User: Which surface does this nanobody cover on its target, a cold shock domain-containing protein from Acidimicrobiia?

Target: MHLGRVTAFDGATGIGTVEDDRGAGFLFHCVEIADGTRAIEPGTDVVFDVLSKLGADEAVEIVKVHR

Starting nanobody: QVKLEESGGGLVQAGGSLRLSCAASGRTFSDLTLGWFRQTPGKERELVAAINRSGDSTHYADSVKGRFTISRDNAKSTVYLQMNSLKPEDTAVYYCAAFVPYDPNLYWGPGTQVTVSS

Expert: It covers both ends of the target chain, neighbouring strand residues and the loop around Asp35. All structures and binding effects here are computed predictions, not measurements. Numbering runs sequentially along each chain, without an antibody scheme.

The binder's CDR2 loop surrounds target Met1 and reaches the acidic Asp49 and Glu61. CDR3 meets target Ala34 to Gly36 and Val63, while the framework contacts target Leu3, Arg22, Val65 and Arg67.

User: How do the binder mutations N52H and D103I alter recognition?

Expert: Predicted recognition worsens greatly. Binder Asn52 originally rests against target Met1 and hydrogen-bonds to Asp49, while binder Asp103 grazes target Asp35. A histidine ring may fit poorly in place of the amide, but the mutant cannot be placed reliably, so its contacts are unknown.

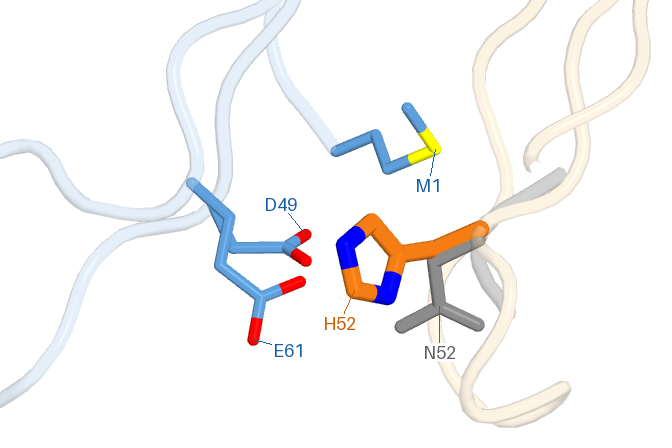
N52H is overlaid on the earlier pose near target Met1, Asp49 and Glu61, with the old side chain gray, the new one orange and target residues blue. Each close-up shows one of several predicted models, with close polar atoms joined by dashes; a bond that most other predictions lack is treated as absent in the text.

User: Do H59F, Y102P and L106Y sacrifice binding strength?

Expert: Yes, predicted strength falls sharply, with no dependable pose. In the starting design, binder His59 lies against target Met1 and Leu3, and binder Tyr102 shares a backbone hydrogen bond with target Ala34. Proline lacks an amide hydrogen and constrains the backbone, which could disrupt that pairing.

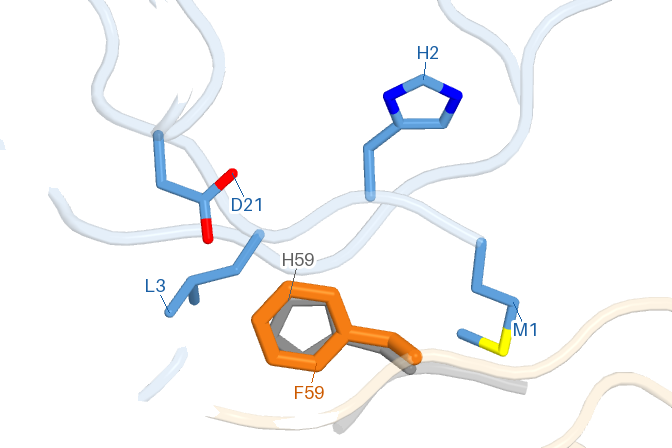
H59F is shown with target Met1, His2, Leu3 and Asp21.

User: Is the mutant with I51L and P104N a gain, a loss or neutral?

Expert: A large predicted loss, leaving the binder's position uncertain. Binder Ile51 only brushes target Met1, whereas binder Pro104 sits against target Asp35. Removing the proline ring may loosen CDR3.

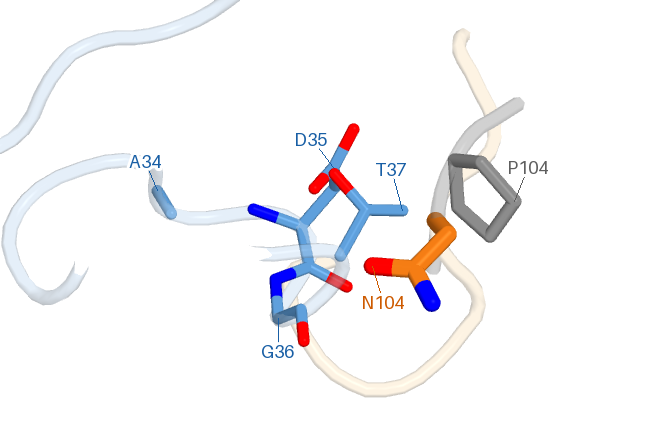
P104N is overlaid on the earlier pose beside target Ala34 to Thr37.

User: In which direction do N52S and T58I push binding?

Expert: Far downward in the prediction, with no reliable complex. Serine may be too short to keep binder Asn52's bond to target Asp49. Binder Thr58 bonds to target Met1 through the backbone, which isoleucine could in principle still do.

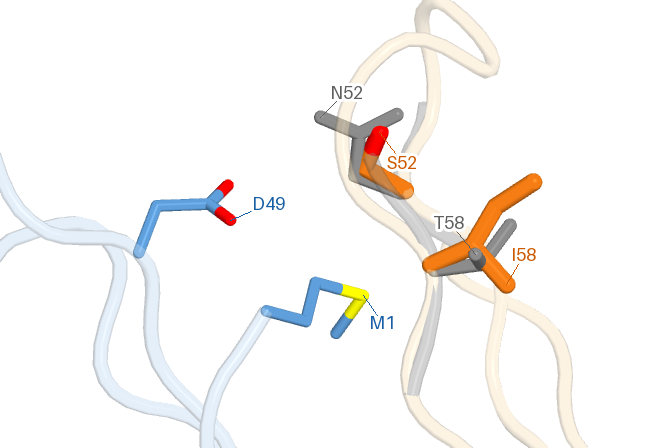
N52S and T58I are overlaid on the earlier pose near target Met1 and Asp49.

User: How do D56N and S57G alter recognition?

Expert: Predicted recognition improves, making this the best design so far. Binder Ser57 hydrogen-bonds to target Asp49 and the Met1 backbone, whereas glycine only skims Met1. Binder position 56 has no lasting contact before or after. The contacts do not explain the gain, though glycine's flexibility or one less negative charge facing an acidic patch might.

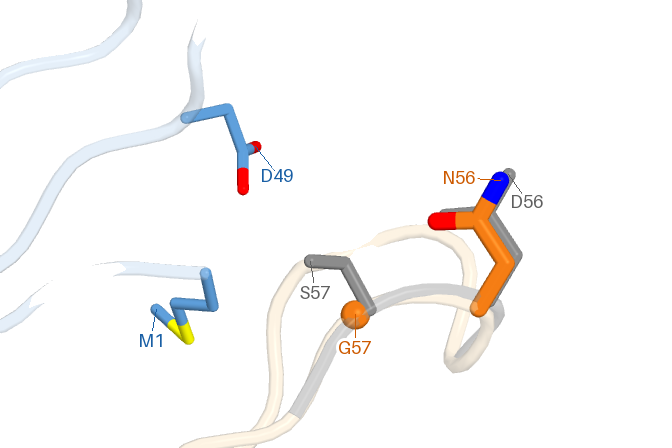
S57G and D56N are shown with target Met1 and Asp49.

User: With those carried forward, do H59K, Y102I and L106I cost strength?

Expert: Yes, the predicted cost is heavy, and no clear pose emerges. Lysine brings charge where binder His59 meets the hydrophobic target Met1 and Leu3. Branched isoleucine might also disturb binder position 102's backbone bond to target Ala34. Binder Leu106 has no stable contact to lose.

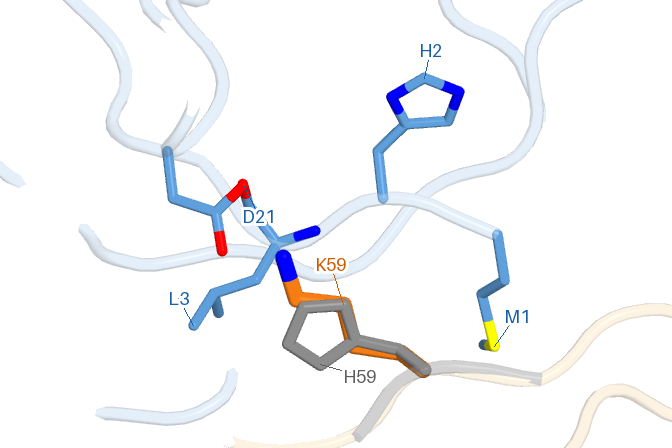
H59K is overlaid on the earlier pose near target Met1, His2 and Leu3.

User: How would you label S54R, G57S and Y102G: gain, loss or neutral?

Expert: A predicted loss. Binder Gly102 keeps the backbone bond to target Ala34 but loses tyrosine's packing against Gly36, and binder Arg54 finds no steady partner. Binder Ser57 regains its bonds to target Met1 and Asp49, so extra hydrogen bonds do not guarantee a better design.

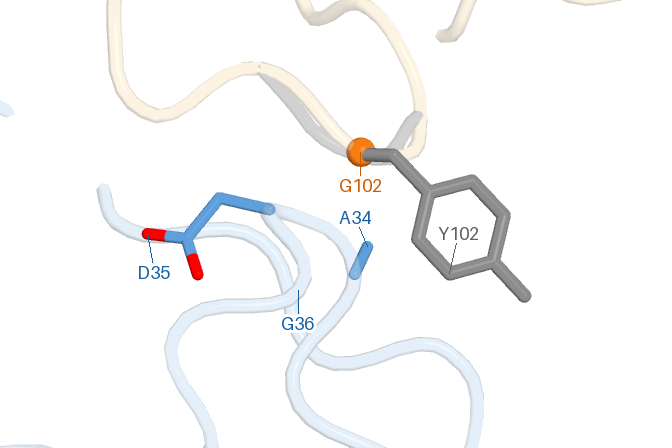
Y102G is shown with target Ala34, Asp35 and Gly36.

User: Which way do N52T, Y102M and D103E move binding?

Expert: Predicted binding drops steeply, and the new contacts are unresolved. All three replace hydrogen-bonding residues: in the best design so far, binder Asn52 bonds to target Asp49, and the backbones of binder Tyr102 and Asp103 pair with target Ala34 and Asp35. Any could be responsible.

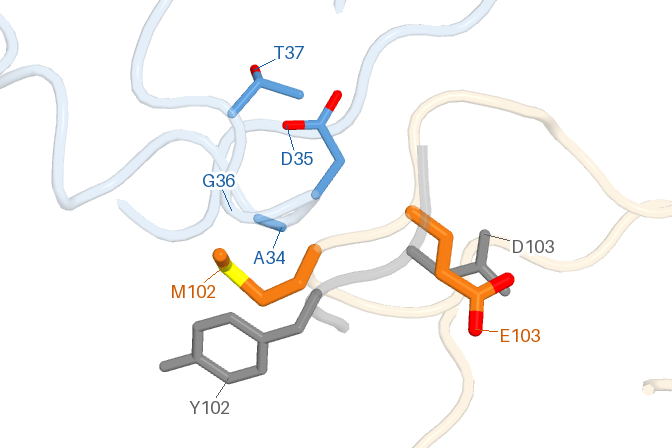
Y102M and D103E are overlaid on the earlier pose beside target Ala34 to Thr37.

User: What do N52L, G57D and V100I do to recognition?

Expert: It becomes much worse in the prediction, with no trustworthy pose. Leucine cannot reproduce binder Asn52's hydrogen bond to target Asp49, and an aspartate at binder position 57 may repel that same acid. Binder Val100 has only marginal contact with target Ala34 beforehand.

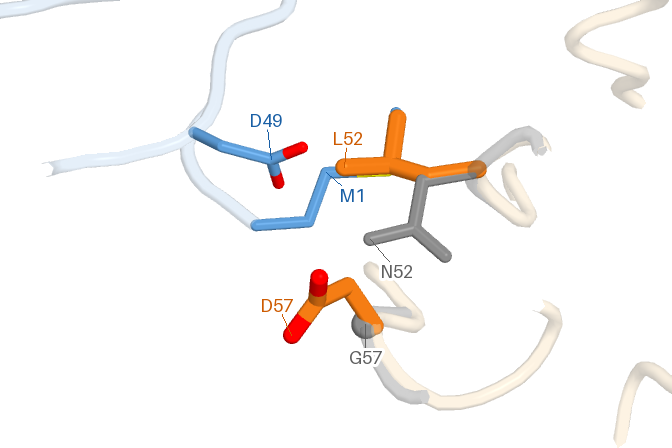
N52L and G57D are overlaid on the earlier pose near target Met1 and Asp49.

User: Do T33D, R53M and P101L sacrifice strength?

Expert: Yes, much predicted strength is lost, along with any definite placement. Methionine cannot keep binder Arg53's salt bridge to target Glu61, and aspartate puts charge where binder Thr33 meets the hydrophobic target Val63. Binder Pro101 hardly reaches target Ala34, though it may shape CDR3.

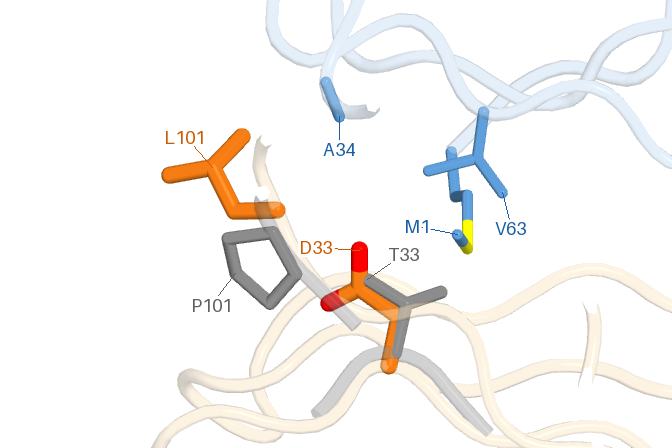
T33D and P101L are overlaid on the earlier pose near target Met1, Ala34 and Val63.

User: Is G57N with L106R a gain, a loss or neutral?

Expert: A predicted loss, which the added contacts do not explain. Binder Asn57 lies against target Met1 and Asp49, more than glycine manages. Binder Arg106, unlike leucine, bonds to the backbone of target Lys64 and leans on Val65 and His66. Stripping water from these polar groups might cost more than the contacts return.

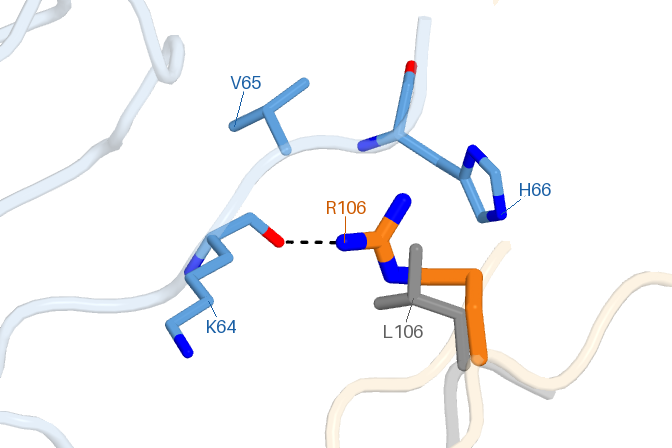
L106R is shown with target Lys64, Val65 and His66.

User: In which direction do N52Q, V100Y and P101N push binding?

Expert: Strongly downward, by prediction, with no settled pose. Glutamine keeps binder Asn52's amide, but its extra length may misalign it with target Asp49. Binder Val100 and Pro101 only graze target Ala34, so their replacements might act through loop shape.

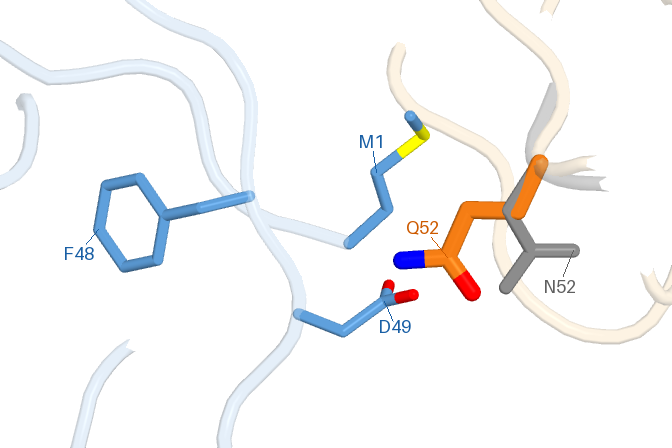
N52Q is overlaid on the earlier pose near target Met1, Phe48 and Asp49.

User: How do L32Y, S54R and Y102E alter recognition?

Expert: Predicted recognition improves, and all three join the best design so far. Binder Arg54 forms a salt bridge with target Glu61, where serine has no steady contact. Binder Glu102 keeps the backbone bond to target Ala34 without the Gly36 packing, and binder position 32 stays out of regular contact. Binder Ala50 and Asn52 stop packing against target Met1.

The bridge plausibly helps, but S54R finds no partner in the earlier mutant containing it, so its effect seems to depend on context.

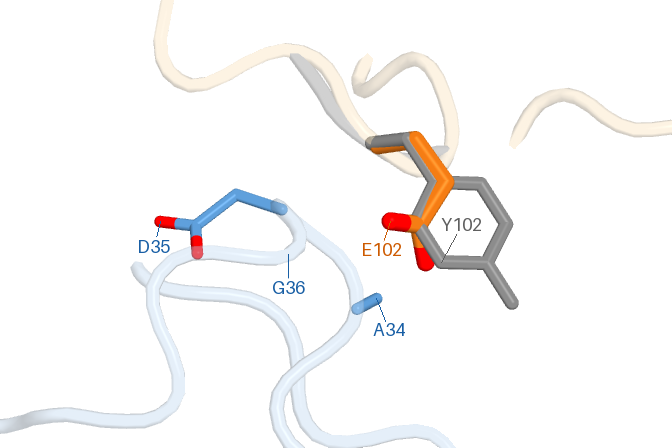
Y102E is shown with target Ala34, Asp35 and Gly36.

User: Do R53Y, T58M and P104N give up strength?

Expert: Yes, predicted strength falls a long way, and the mutant's placement is unclear. Tyrosine lacks the charge that pairs binder Arg53 with target Glu61, and asparagine lacks the ring that binder Pro104 sets against target Asp35. Binder Thr58 by now only brushes target Met1.

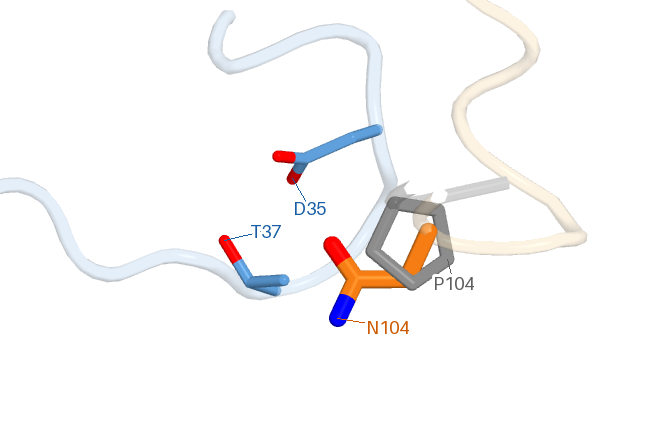
P104N is overlaid on the earlier pose near target Asp35 and Thr37.

User: Does H59V with L106T count as a gain, a loss or neutral?

Expert: A predicted gain, so both are carried forward. Binder Val59 keeps histidine's contacts with target Met1 and Leu3 and adds His2, suggesting that a compact hydrophobic side chain suits this patch. Binder Thr106 only skims target His66, which leucine rests against in the preceding design.

Elsewhere, binder Glu44 and Asn52 regain packing with target Arg67 and Met1, respectively. However, binder Phe99 loses contact with target Val65, and binder Asp62 nears the like-charged target Asp21. Neither mutation can take sole credit.

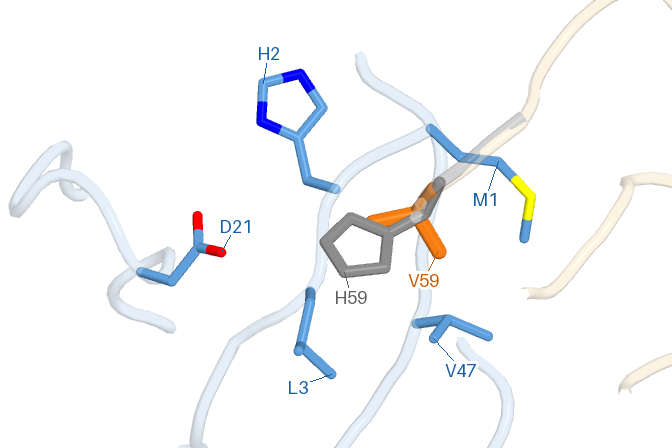
H59V is shown with target Met1, His2, Leu3, Asp21 and Val47.

User: Which way do N52S, R53S and R54G push binding?

Expert: Far downward in the prediction. Binder Ser52 loses the bond to target Asp49 and scarcely reaches Met1. Binder Arg53's bridge to target Glu61 disappears, as do those binder Arg54 by now makes with Asp49 and Glu61. The binder shifts and its Glu44 parts from target Arg67, suggesting that this CDR2 stretch anchors the wider interface.

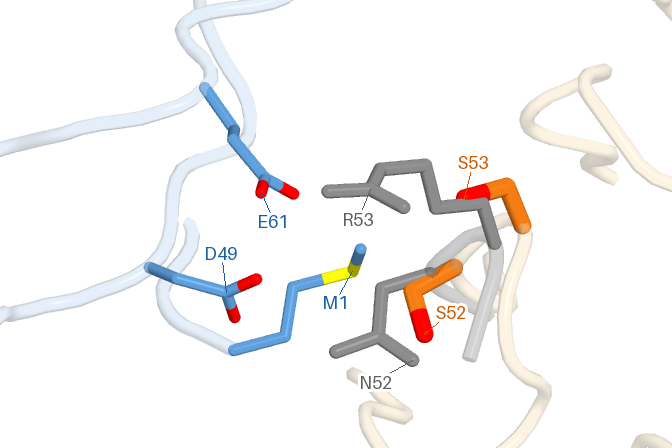
N52S and R53S are shown with target Met1, Asp49 and Glu61.

User: How do G57N and P104K affect recognition?

Expert: Predicted recognition deteriorates badly, leaving no reliable pose. Flexible lysine replaces binder Pro104 against target Asp35, where shape may matter more than opposite charge. Losing binder Gly57 beside target Met1 could also contribute.

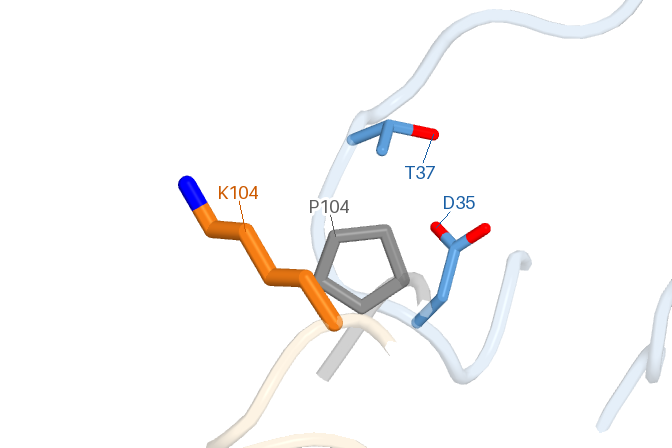
P104K is overlaid on the earlier pose near target Asp35 and Thr37.

User: Do R54Y, D103P and P104F sacrifice strength?

Expert: Yes, the predicted sacrifice is large, and the new contacts are uncertain. Tyrosine cannot keep binder Arg54's salt bridges to target Asp49 and Glu61. Proline may break binder Asp103's backbone bond to target Asp35, and phenylalanine may crowd the spot binder Pro104 fills.

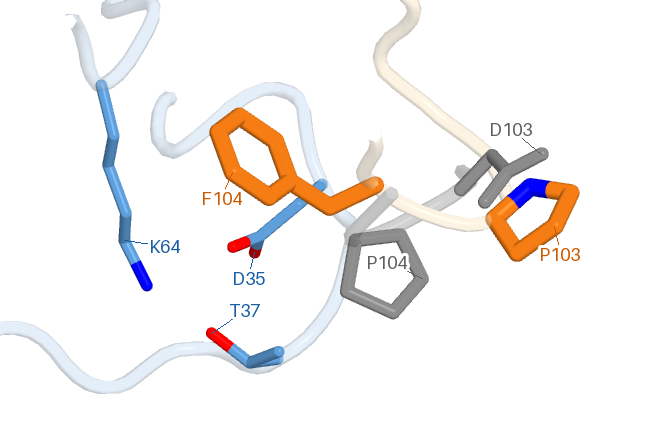
P104F and D103P are shown with target Asp35, Thr37 and Lys64.

User: Which design is best overall?

Expert: The one carrying L32Y, S54R, D56N, S57G, H59V, Y102E and L106T. It is predicted to be far better than the start, with a confidently modelled interface.

Its sequence is: QVKLEESGGGLVQAGGSLRLSCAASGRTFSDYTLGWFRQTPGKERELVAAINRRGNGTVYADSVKGRFTISRDNAKSTVYLQMNSLKPEDTAVYYCAAFVPEDPNTYWGPGTQVTVSS

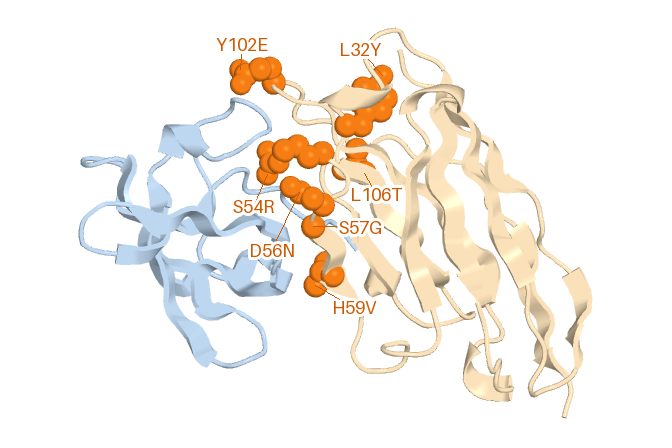
The whole final complex shows the target in pale blue, the binder in pale orange and side chains that differ from the start as orange spheres.

User: What does this target want from a binder?

Expert: The predictions favor a CDR2 that meets target Asp49 and Glu61 with a short amide at binder position 52 and arginines at 53 and 54. They also favor glycine at binder position 57 and a compact hydrophobic residue at 59, against target Met1 to Leu3.

In CDR3, they favor backbone pairing from binder positions 102 and 103 to target Ala34 and Asp35, followed by Pro104. An aromatic ring at 102 appears dispensable. Binder Thr33 and Phe99 cover target Val63, binder Phe37 covers target Val65, and binder Glu44 and Asp62 pair with target Arg67 and Arg22.

Every mutant combines mutations, so single-position lessons are inferences. Still, all that replace binder Asn52, Arg53, Asp103 or Pro104 fare far worse. The predictions favor leaving those alone, keeping charge off the hydrophobic contacts and avoiding proline where the backbones pair.